The starting design is an antibody Fv that sits across a helix, a strand surface and nearby loops of the DNA polymerase III chi subunit from Marinimicrobium. All structures and binding effects here are computed; nothing is measured.

Target: MNRIDFYILPSDAPEARWHFVGRLADKAARLGHRVLIAVDNAEQAQALDEHLWAQPEDSFLPHRRLGDTDAPAAAVEITDSEQCGDHRDVLINLRTAVPSHFEQFERLAEVVIQAPEVLKTTREHFSFYKSRGYPVRHQQL

Starting design: VH: QVQLQQSRAELARPGASVKMSCKASGYTFTNYSLQWVKQRPGQALEWIGYILPSRGTTKNNQKFKDKATLTADKSSSTAYMQLSSLTSDDSAVYYCARESFFTSYWGQGTTLTVSS VL: DIVLTQSPAILSVTPGDSVSLSCRASQSVKEFLHWYQQRSHESPRLLITYADELASGIPSRFSGNGSGTDFTLNINSVETEDFGMYFCQQAEKEPLTFGGGTKLEIK

Co-folded model of the target and the binder:
Amino acid sequence: MNRIDFYILPSDAPEARWHFVGRLADKAARLGHRVLIAVDNAEQAQALDEHLWAQPEDSFLPHRRLGDTDAPAAAVEITDSEQCGDHRDVLINLRTAVPSHFEQFERLAEVVIQAPEVLKTTREHFSFYKSRGYPVRHQQL
Amino acid sequence: QVQLQQSRAELARPGASVKMSCKASGYTFTNYSLQWVKQRPGQALEWIGYILPSRGTTKNNQKFKDKATLTADKSSSTAYMQLSSLTSDDSAVYYCARESFFTSYWGQGTTLTVSS
Amino acid sequence: DIVLTQSPAILSVTPGDSVSLSCRASQSVKEFLHWYQQRSHESPRLLITYADELASGIPSRFSGNGSGTDFTLNINSVETEDFGMYFCQQAEKEPLTFGGGTKLEIK
Repeated sequence: MNRIDFYILPSDAPEARWHFVGRLADKAARLGHRVLIAVDNAEQAQALDEHLWAQPEDSFLPHRRLGDTDAPAAAVEITDSEQCGDHRDVLINLRTAVPSHFEQFERLAEVVIQAPEVLKTTREHFSFYKSRGYPVRHQQL
Repeated sequence: QVQLQQSRAELARPGASVKMSCKASGYTFTNYSLQWVKQRPGQALEWIGYILPSRGTTKNNQKFKDKATLTADKSSSTAYMQLSSLTSDDSAVYYCARESFFTSYWGQGTTLTVSS
Repeated sequence: DIVLTQSPAILSVTPGDSVSLSCRASQSVKEFLHWYQQRSHESPRLLITYADELASGIPSRFSGNGSGTDFTLNINSVETEDFGMYFCQQAEKEPLTFGGGTKLEIK
């Protein structure tokens, strides 16, 4: 685990969160990284997947659900569980809980929007990482 | 730059109601919750509650449930607090504040004096 | 409600002195403890978030530490603009509550 980043967005909208996640994942994938995006449940995984495919038609991010062997292999995968597959590089956490296996990743990103429920959970994540001495950085966007 | 411009000082009689305002500029009003805080001289600050303008939702400190009503007008980027059934204990400076993960911006305060 | 007790109530110091202000919570607030400064006739100004994170634009002579129930605000080499009231605030549990304050005054 080399670093944990908190990206503080100037929006309370879930769509702004997903848009930023897409840009972050795309940049990481283009730099040769494998990216796992973790969400709480299948409904969120579906919504995020649909959002990433519905981005402007000139913007293409190859991705699939973790464990979907019927889909082409992709650097970016979405999980709605604690399963990580063989990912060891970049984790983007959108779950309400701290990911139980986050330490195996080189990098972890937390993406914050100004909605009270997201602020509460991401503040708890920040406190958890800080209190345990992990290398936390933050950026106000 | 973020600014919260609060309404002018109020003088009121016991039993009346007043409505004070907090006008936001320098950011998108609907993107953040807006907090209200009471300060009486020589006493600790008291959290009144917040409003989330995008959803119109509020949350109040139970102590202020029947005292303070929080509203917002998205078109004017203005939050309001109405105080009812005024007593001398309501004489205070009232602040609005916009909080984010690592930042907090405060208005200049509105002084309310309740006297008979 | 979580009660925050600040001590001392008043600190009288000379510019250049270093001081520590205490805030004690009636139950654990983890790291969700913030510090505010309020100069005479001004609104509160955020100094420290999450016990030890310096707020944007705040001089490095301010620092915070602590966790759980016991917290400290440190001011290294007090400057004349530092005189005023200092409040702690907890954000672990609603209702959000504030300490009674410490007045920092010139000796």

Numbering runs sequentially along each chain. Heavy-chain Phe101 and Phe102 rest on a hydrophobic patch around target Ile8 and Phe126. On the flanks, heavy-chain Arg55 pairs with target Glu117, and light-chain Asp52 and Glu53 with target Lys130. Each trial modifies the template, the best design so far.

## Trial 1: Around the central aromatics

What follows from changing heavy-chain glutamate 99 to glutamine, heavy-chain phenylalanine 102 to methionine and light-chain phenylalanine 32 to tyrosine? Predicted affinity decreases sharply. Light-chain Phe32 lies against target Arg123, Glu124 and Ser127, but the variant cannot be placed reliably, so contacts offer no explanation.

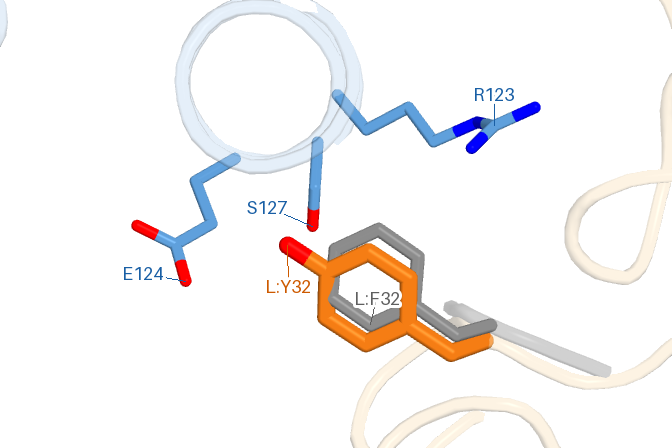
Light-chain phenylalanine 32 (gray) to tyrosine (orange), overlaid on the template's pose beside target Arg123, Glu124 and Ser127 (blue). Each close-up shows one of several predicted models, with close polar atoms joined by dashes; a bond that most other predictions lack is treated as absent in the text.

## Trial 2: Ring to branch

How does heavy-chain phenylalanine 102 to valine fare? It comes out behind in the prediction. Valine keeps target Ile8 and His138 but loses Phe126, suggesting it is too short to span the patch.

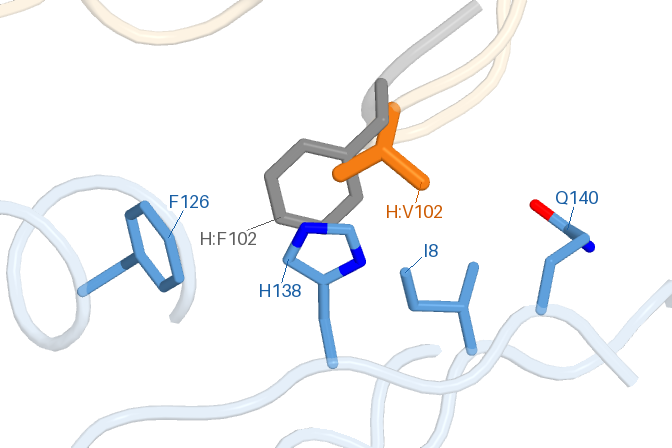
Heavy-chain phenylalanine 102 to valine, with target Ile8, Phe126 and His138.

## Trial 3: Two phenylalanines

What about heavy-chain phenylalanine 102 to methionine with light-chain phenylalanine 32 to isoleucine? Predicted binding is improved, and this becomes the template. Methionine retains target Phe126 and His138 while losing Ile8, and isoleucine keeps the old ring's partners. Heavy-chain Glu99 gains a salt bridge to target Arg123, and heavy-chain Phe101 reaches target Leu119. The interface may settle more snugly, though neither replacement can claim sole credit.

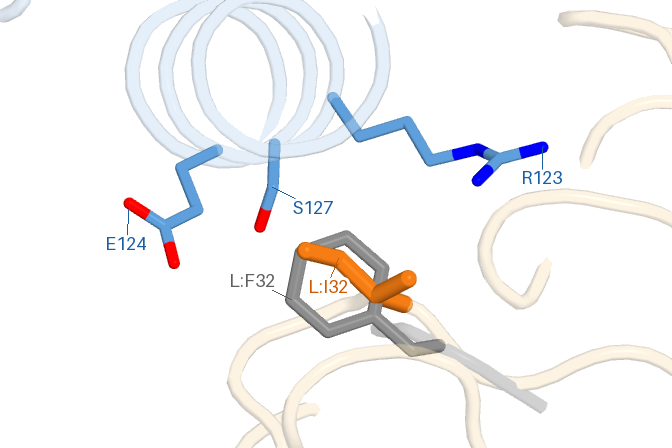
Light-chain phenylalanine 32 to isoleucine, with target Arg123, Glu124 and Ser127.

## Trial 4: A double ring

Does the patch suit heavy-chain methionine 102 to tryptophan? The variant is inferior by the score. Tryptophan adds target Ile8 while keeping Phe126 and His138, so contacts alone do not explain this. Its rigid bulk may fit awkwardly.

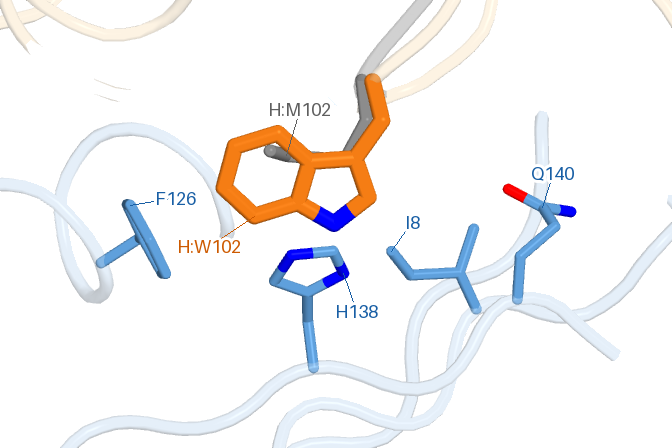
Heavy-chain methionine 102 to tryptophan, with target Ile8, Phe126 and His138.

## Trial 5: The polar rim

What comes of heavy-chain threonine 30 to serine, heavy-chain serine 54 to threonine and light-chain lysine 30 to asparagine? Predicted binding is greatly reduced. Position 30 in either chain only grazes the target, before and after. However, Thr54 lacks serine's hydrogen bond to target Asp12, and heavy-chain Arg55 loses target Glu117. Releasing both acids plausibly explains the drop.

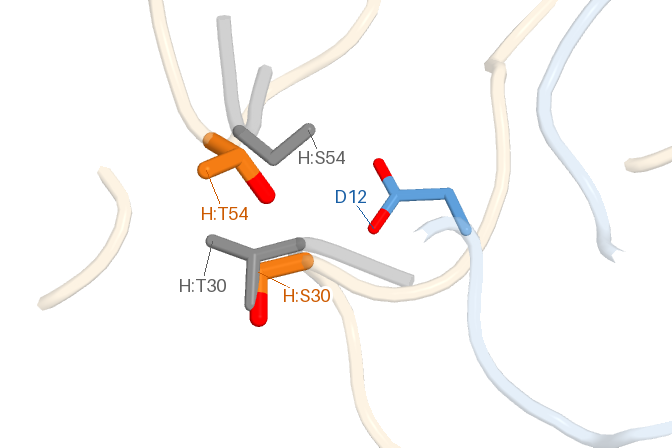
Heavy-chain serine 54 to threonine and threonine 30 to serine, with target Asp12.

## Trial 6: Trimming and reversing charge

How do heavy-chain asparagine 31 to serine, heavy-chain serine 100 to glycine and light-chain glutamate 92 to arginine perform? Predicted affinity increases, and all three enter the template. Ser31 and Gly100 preserve hydrogen bonds to target Pro10 and Arg123, respectively. Arg92 only brushes target Glu124, but it replaces a like charge. Relieved repulsion may help offset the loss of heavy-chain Glu99's salt bridge.

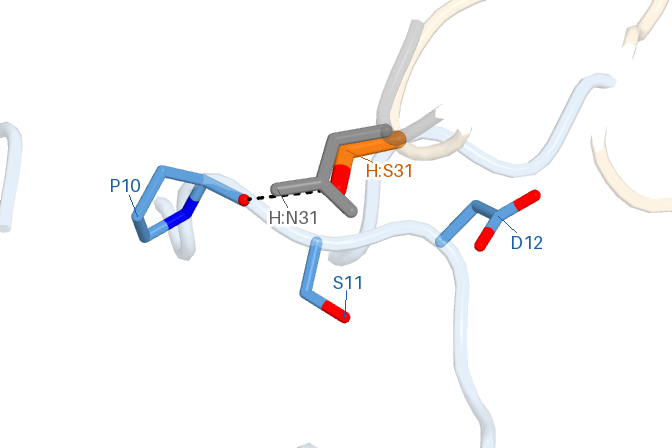
Heavy-chain asparagine 31 to serine, with target Pro10, Ser11 and Asp12.

## Trial 7: Histidine, serine and lysine

What happens with heavy-chain serine 31 to histidine, heavy-chain arginine 55 to serine and light-chain arginine 92 to lysine? The design falls far behind in the prediction. His31 keeps the hydrogen bond to target Pro10, and Lys92 pairs with target Glu124. Ser55 abandons the salt bridge to target Glu117, making it the likeliest cause.

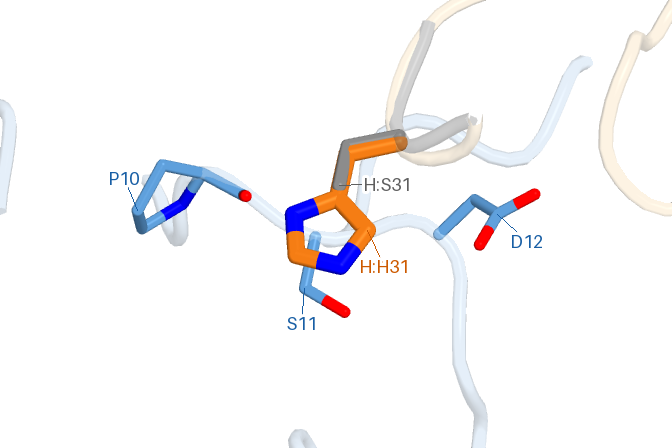
Heavy-chain serine 31 to histidine, with target Pro10, Ser11 and Asp12.

## Trial 8: Acid to aromatic

Where do heavy-chain threonine 30 to arginine and light-chain glutamate 53 to tyrosine lead? Predicted binding is essentially unchanged, so the template stays. Position 30 remains peripheral. Tyr53 gives up the salt bridge to target Lys130 but adds packing against target His138, perhaps an even trade.

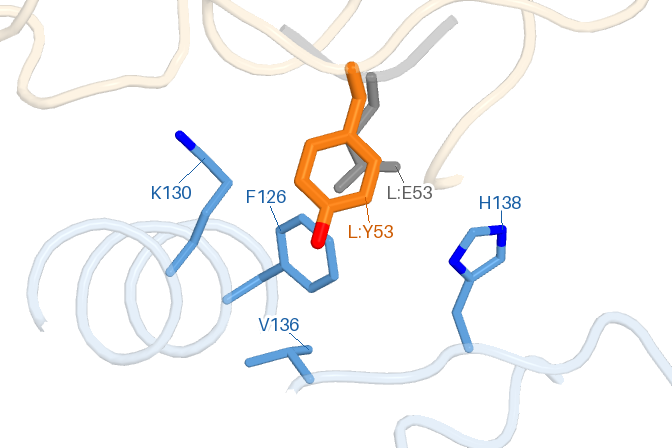
Light-chain glutamate 53 to tyrosine, with target Phe126, Lys130 and His138.

## Trial 9: A long side chain by the loop

And heavy-chain serine 31 to arginine alone? It is predicted to destabilize the complex severely. The hydrogen bond to the target's Pro10 backbone gives way to a backbone bond with Asp12. Heavy-chain Leu52 and Arg55 lose target Pro116 and Glu117, suggesting that the long side chain disturbs the neighboring loop's seating.

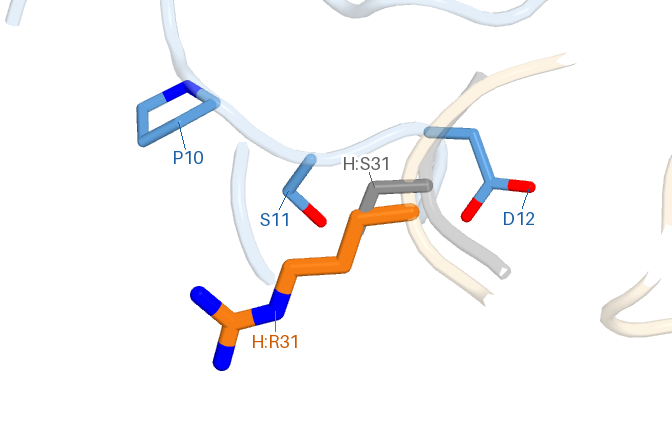
Heavy-chain serine 31 to arginine, with target Pro10, Ser11 and Asp12.

## Trial 10: The second heavy-chain loop

What if the heavy chain changes tyrosine 50 to serine, leucine 52 to arginine and serine 54 to glycine? The prediction is about level, and the template stands. Arg52 forms salt bridges with target Asp12 and Glu117 and still touches Pro116. That apparently compensates as positions 50 and 54 disengage and heavy-chain Arg55 loses its bridge.

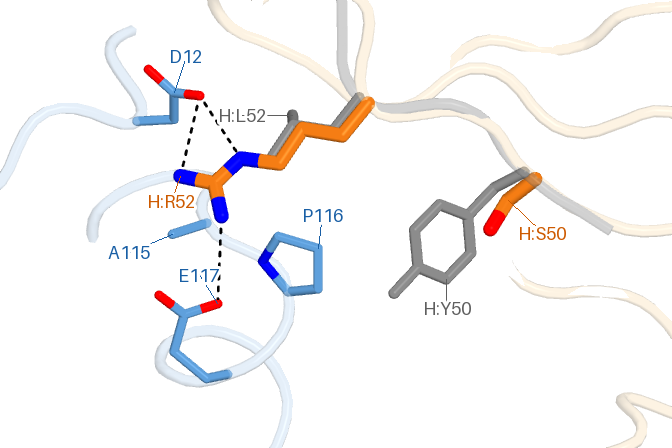
Heavy-chain leucine 52 to arginine and tyrosine 50 to serine, with target Asp12, Pro116 and Glu117.

## Trial 11: Acid to hydrocarbon

What does heavy-chain glutamate 99 to isoleucine do? Predicted affinity hardly moves, and glutamate stays. Both side chains merely skim target Arg123, so the charge seems to contribute little in this template.

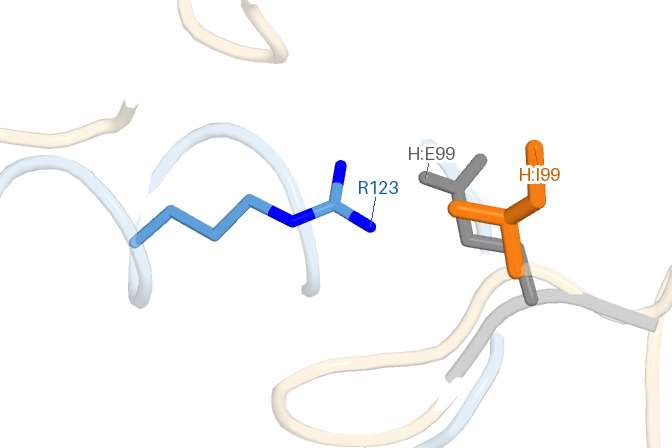
Heavy-chain glutamate 99 to isoleucine, with target Arg123.

## Trial 12: An amide at the center

How do heavy-chain leucine 52 to valine and phenylalanine 101 to glutamine turn out? Predicted binding is reduced. Val52 still meets target Pro116. Gln101 hydrogen-bonds to target Thr122 but loses the ring's packing with Phe6, Leu119, Arg123 and Phe126. Polar bonds probably cannot repay that hydrophobic burial.

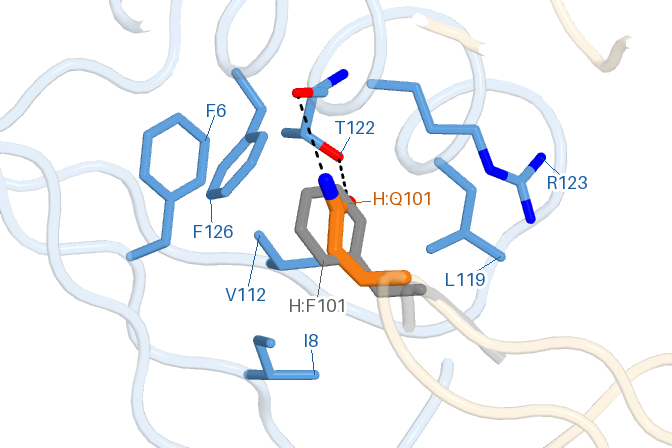
Heavy-chain phenylalanine 101 to glutamine, with target Phe6, Ile8, Thr122 and Phe126.

## Trial 13: Redistributing acids

What results from heavy-chain serine 31 to aspartate, light-chain glutamate 31 to glutamine and light-chain aspartate 52 to proline? Predicted affinity decreases. Asp31 loses the hydrogen bond to target Pro10 and brings negative charge near target Asp12, while Pro52 forfeits the salt bridge to target Lys130. Either could hurt. Gln31 still hydrogen-bonds to the target helix.

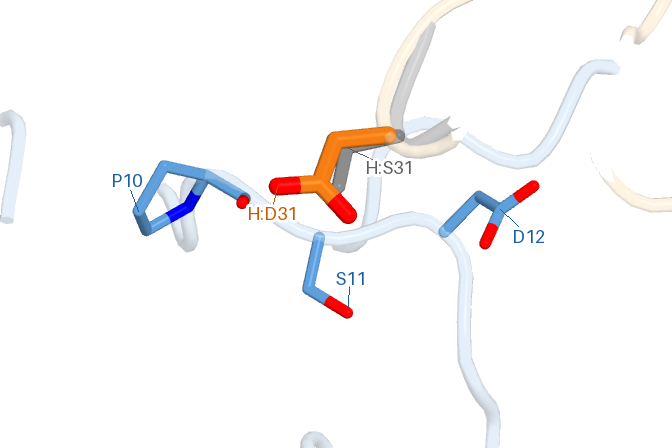
Heavy-chain serine 31 to aspartate, with target Pro10, Ser11 and Asp12.

## Trial 14: Branched side chains

How about heavy-chain arginine 55 to threonine, heavy-chain methionine 102 to valine and light-chain glutamate 53 to isoleucine? This design is far inferior by the score. Salt bridges from positions 55 and 53 to target Glu117 and Lys130 disappear, and valine again misses target Phe126. These losses may add up.

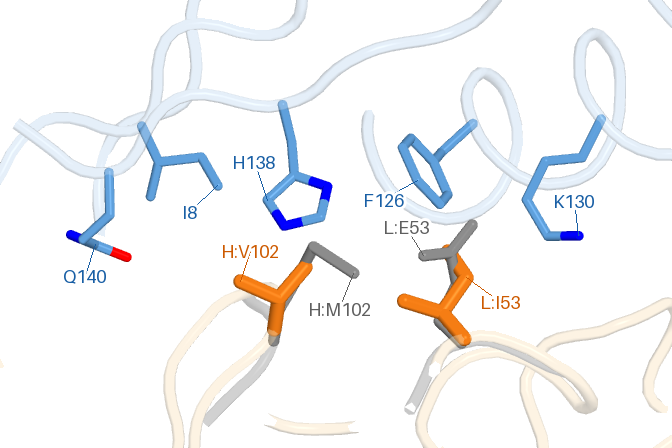
Light-chain glutamate 53 to isoleucine and heavy-chain methionine 102 to valine, with target Ile8, Phe126 and Lys130.

## Trial 15: Methyl to ring

What is the effect of light-chain alanine 91 to phenylalanine? It is predicted to stabilize the complex and joins the template. Alanine makes no lasting contact, whereas the ring lies against target Arg123, a residue well suited to aromatic partners. Light-chain Lys30 and Arg92 also gain salt bridges to target Glu124. Together these seem to outweigh losses such as light-chain Tyr50's hydrogen bond to target Arg123.

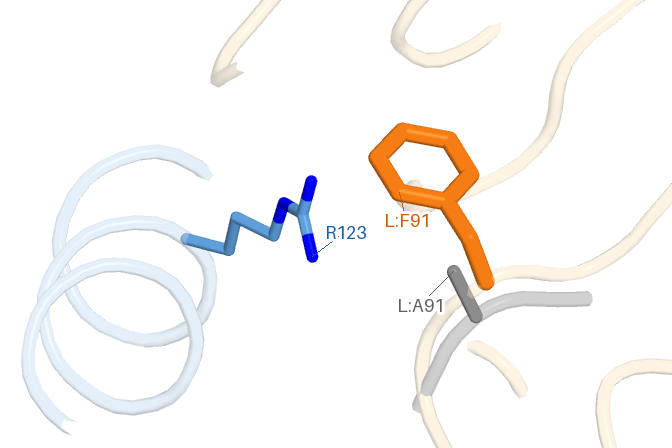
Light-chain alanine 91 to phenylalanine, with target Arg123.

## Trial 16: Both third loops

Where do heavy-chain glycine 100 to serine, heavy-chain methionine 102 to isoleucine and light-chain arginine 92 to lysine leave the design? It comes out behind in the prediction. Ser100 keeps its backbone bond to target Arg123. Likelier causes are that Ile102 misses target Phe126 and that light-chain positions 30 and 92 lose their bridges to target Glu124.

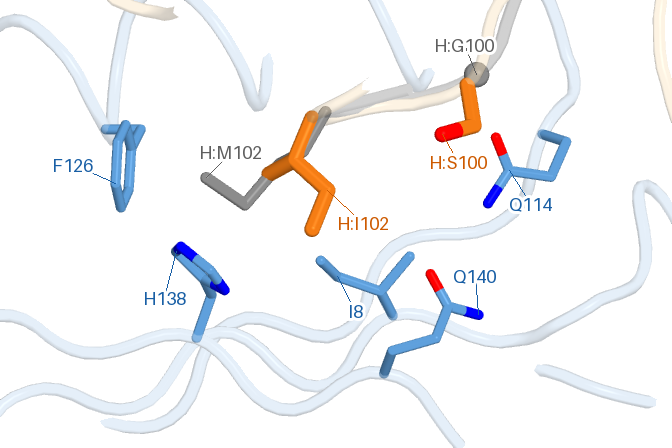
Heavy-chain methionine 102 to isoleucine and glycine 100 to serine, with target Ile8, Gln114, Phe126 and His138.

## What the target wants

The best design comes from trial 15 and is far superior to the start by the score, with a confidently modelled interface. It carries heavy-chain Ser31, Gly100 and Met102, and light-chain Ile32, Phe91 and Arg92.

Final design: VH: QVQLQQSRAELARPGASVKMSCKASGYTFTSYSLQWVKQRPGQALEWIGYILPSRGTTKNNQKFKDKATLTADKSSSTAYMQLSSLTSDDSAVYYCAREGFMTSYWGQGTTLTVSS VL: DIVLTQSPAILSVTPGDSVSLSCRASQSVKEILHWYQQRSHESPRLLITYADELASGIPSRFSGNGSGTDFTLNINSVETEDFGMYFCQQFRKEPLTFGGGTKLEIK

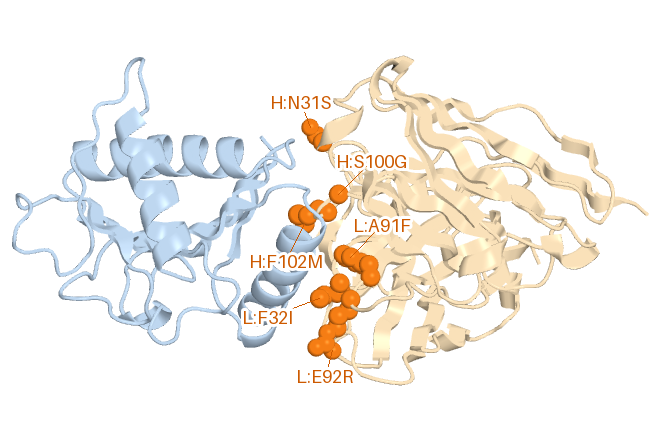
The final complex, with the target pale blue, the binder pale orange and side chains that differ from the start as orange spheres.

The predictions favor a hydrophobic center: an aromatic ring at heavy-chain 101, a flexible methionine at heavy-chain 102 reaching target Phe126, and a ring at light-chain 91 against target Arg123. Designs with valine, isoleucine or tryptophan at heavy-chain 102 all fall behind.

Around that center, they favor complementary charges, although this evidence comes mostly from combined replacements. Target Glu117 is best met by an arginine, at heavy-chain 55 or possibly 52. Target Glu124 suits basic residues at light-chain 30 and 92, and target Lys130 suits acids at light-chain 52 and 53, with the latter apparently negotiable.

Beside the target's Pro10 to Asp12 loop, the predictions favor small hydrogen-bonding side chains, such as serine at heavy-chain 31 and 54. They argue against bulk or negative charge at heavy-chain 31, a polar residue at heavy-chain 101, and leaving target Glu117 without a partner.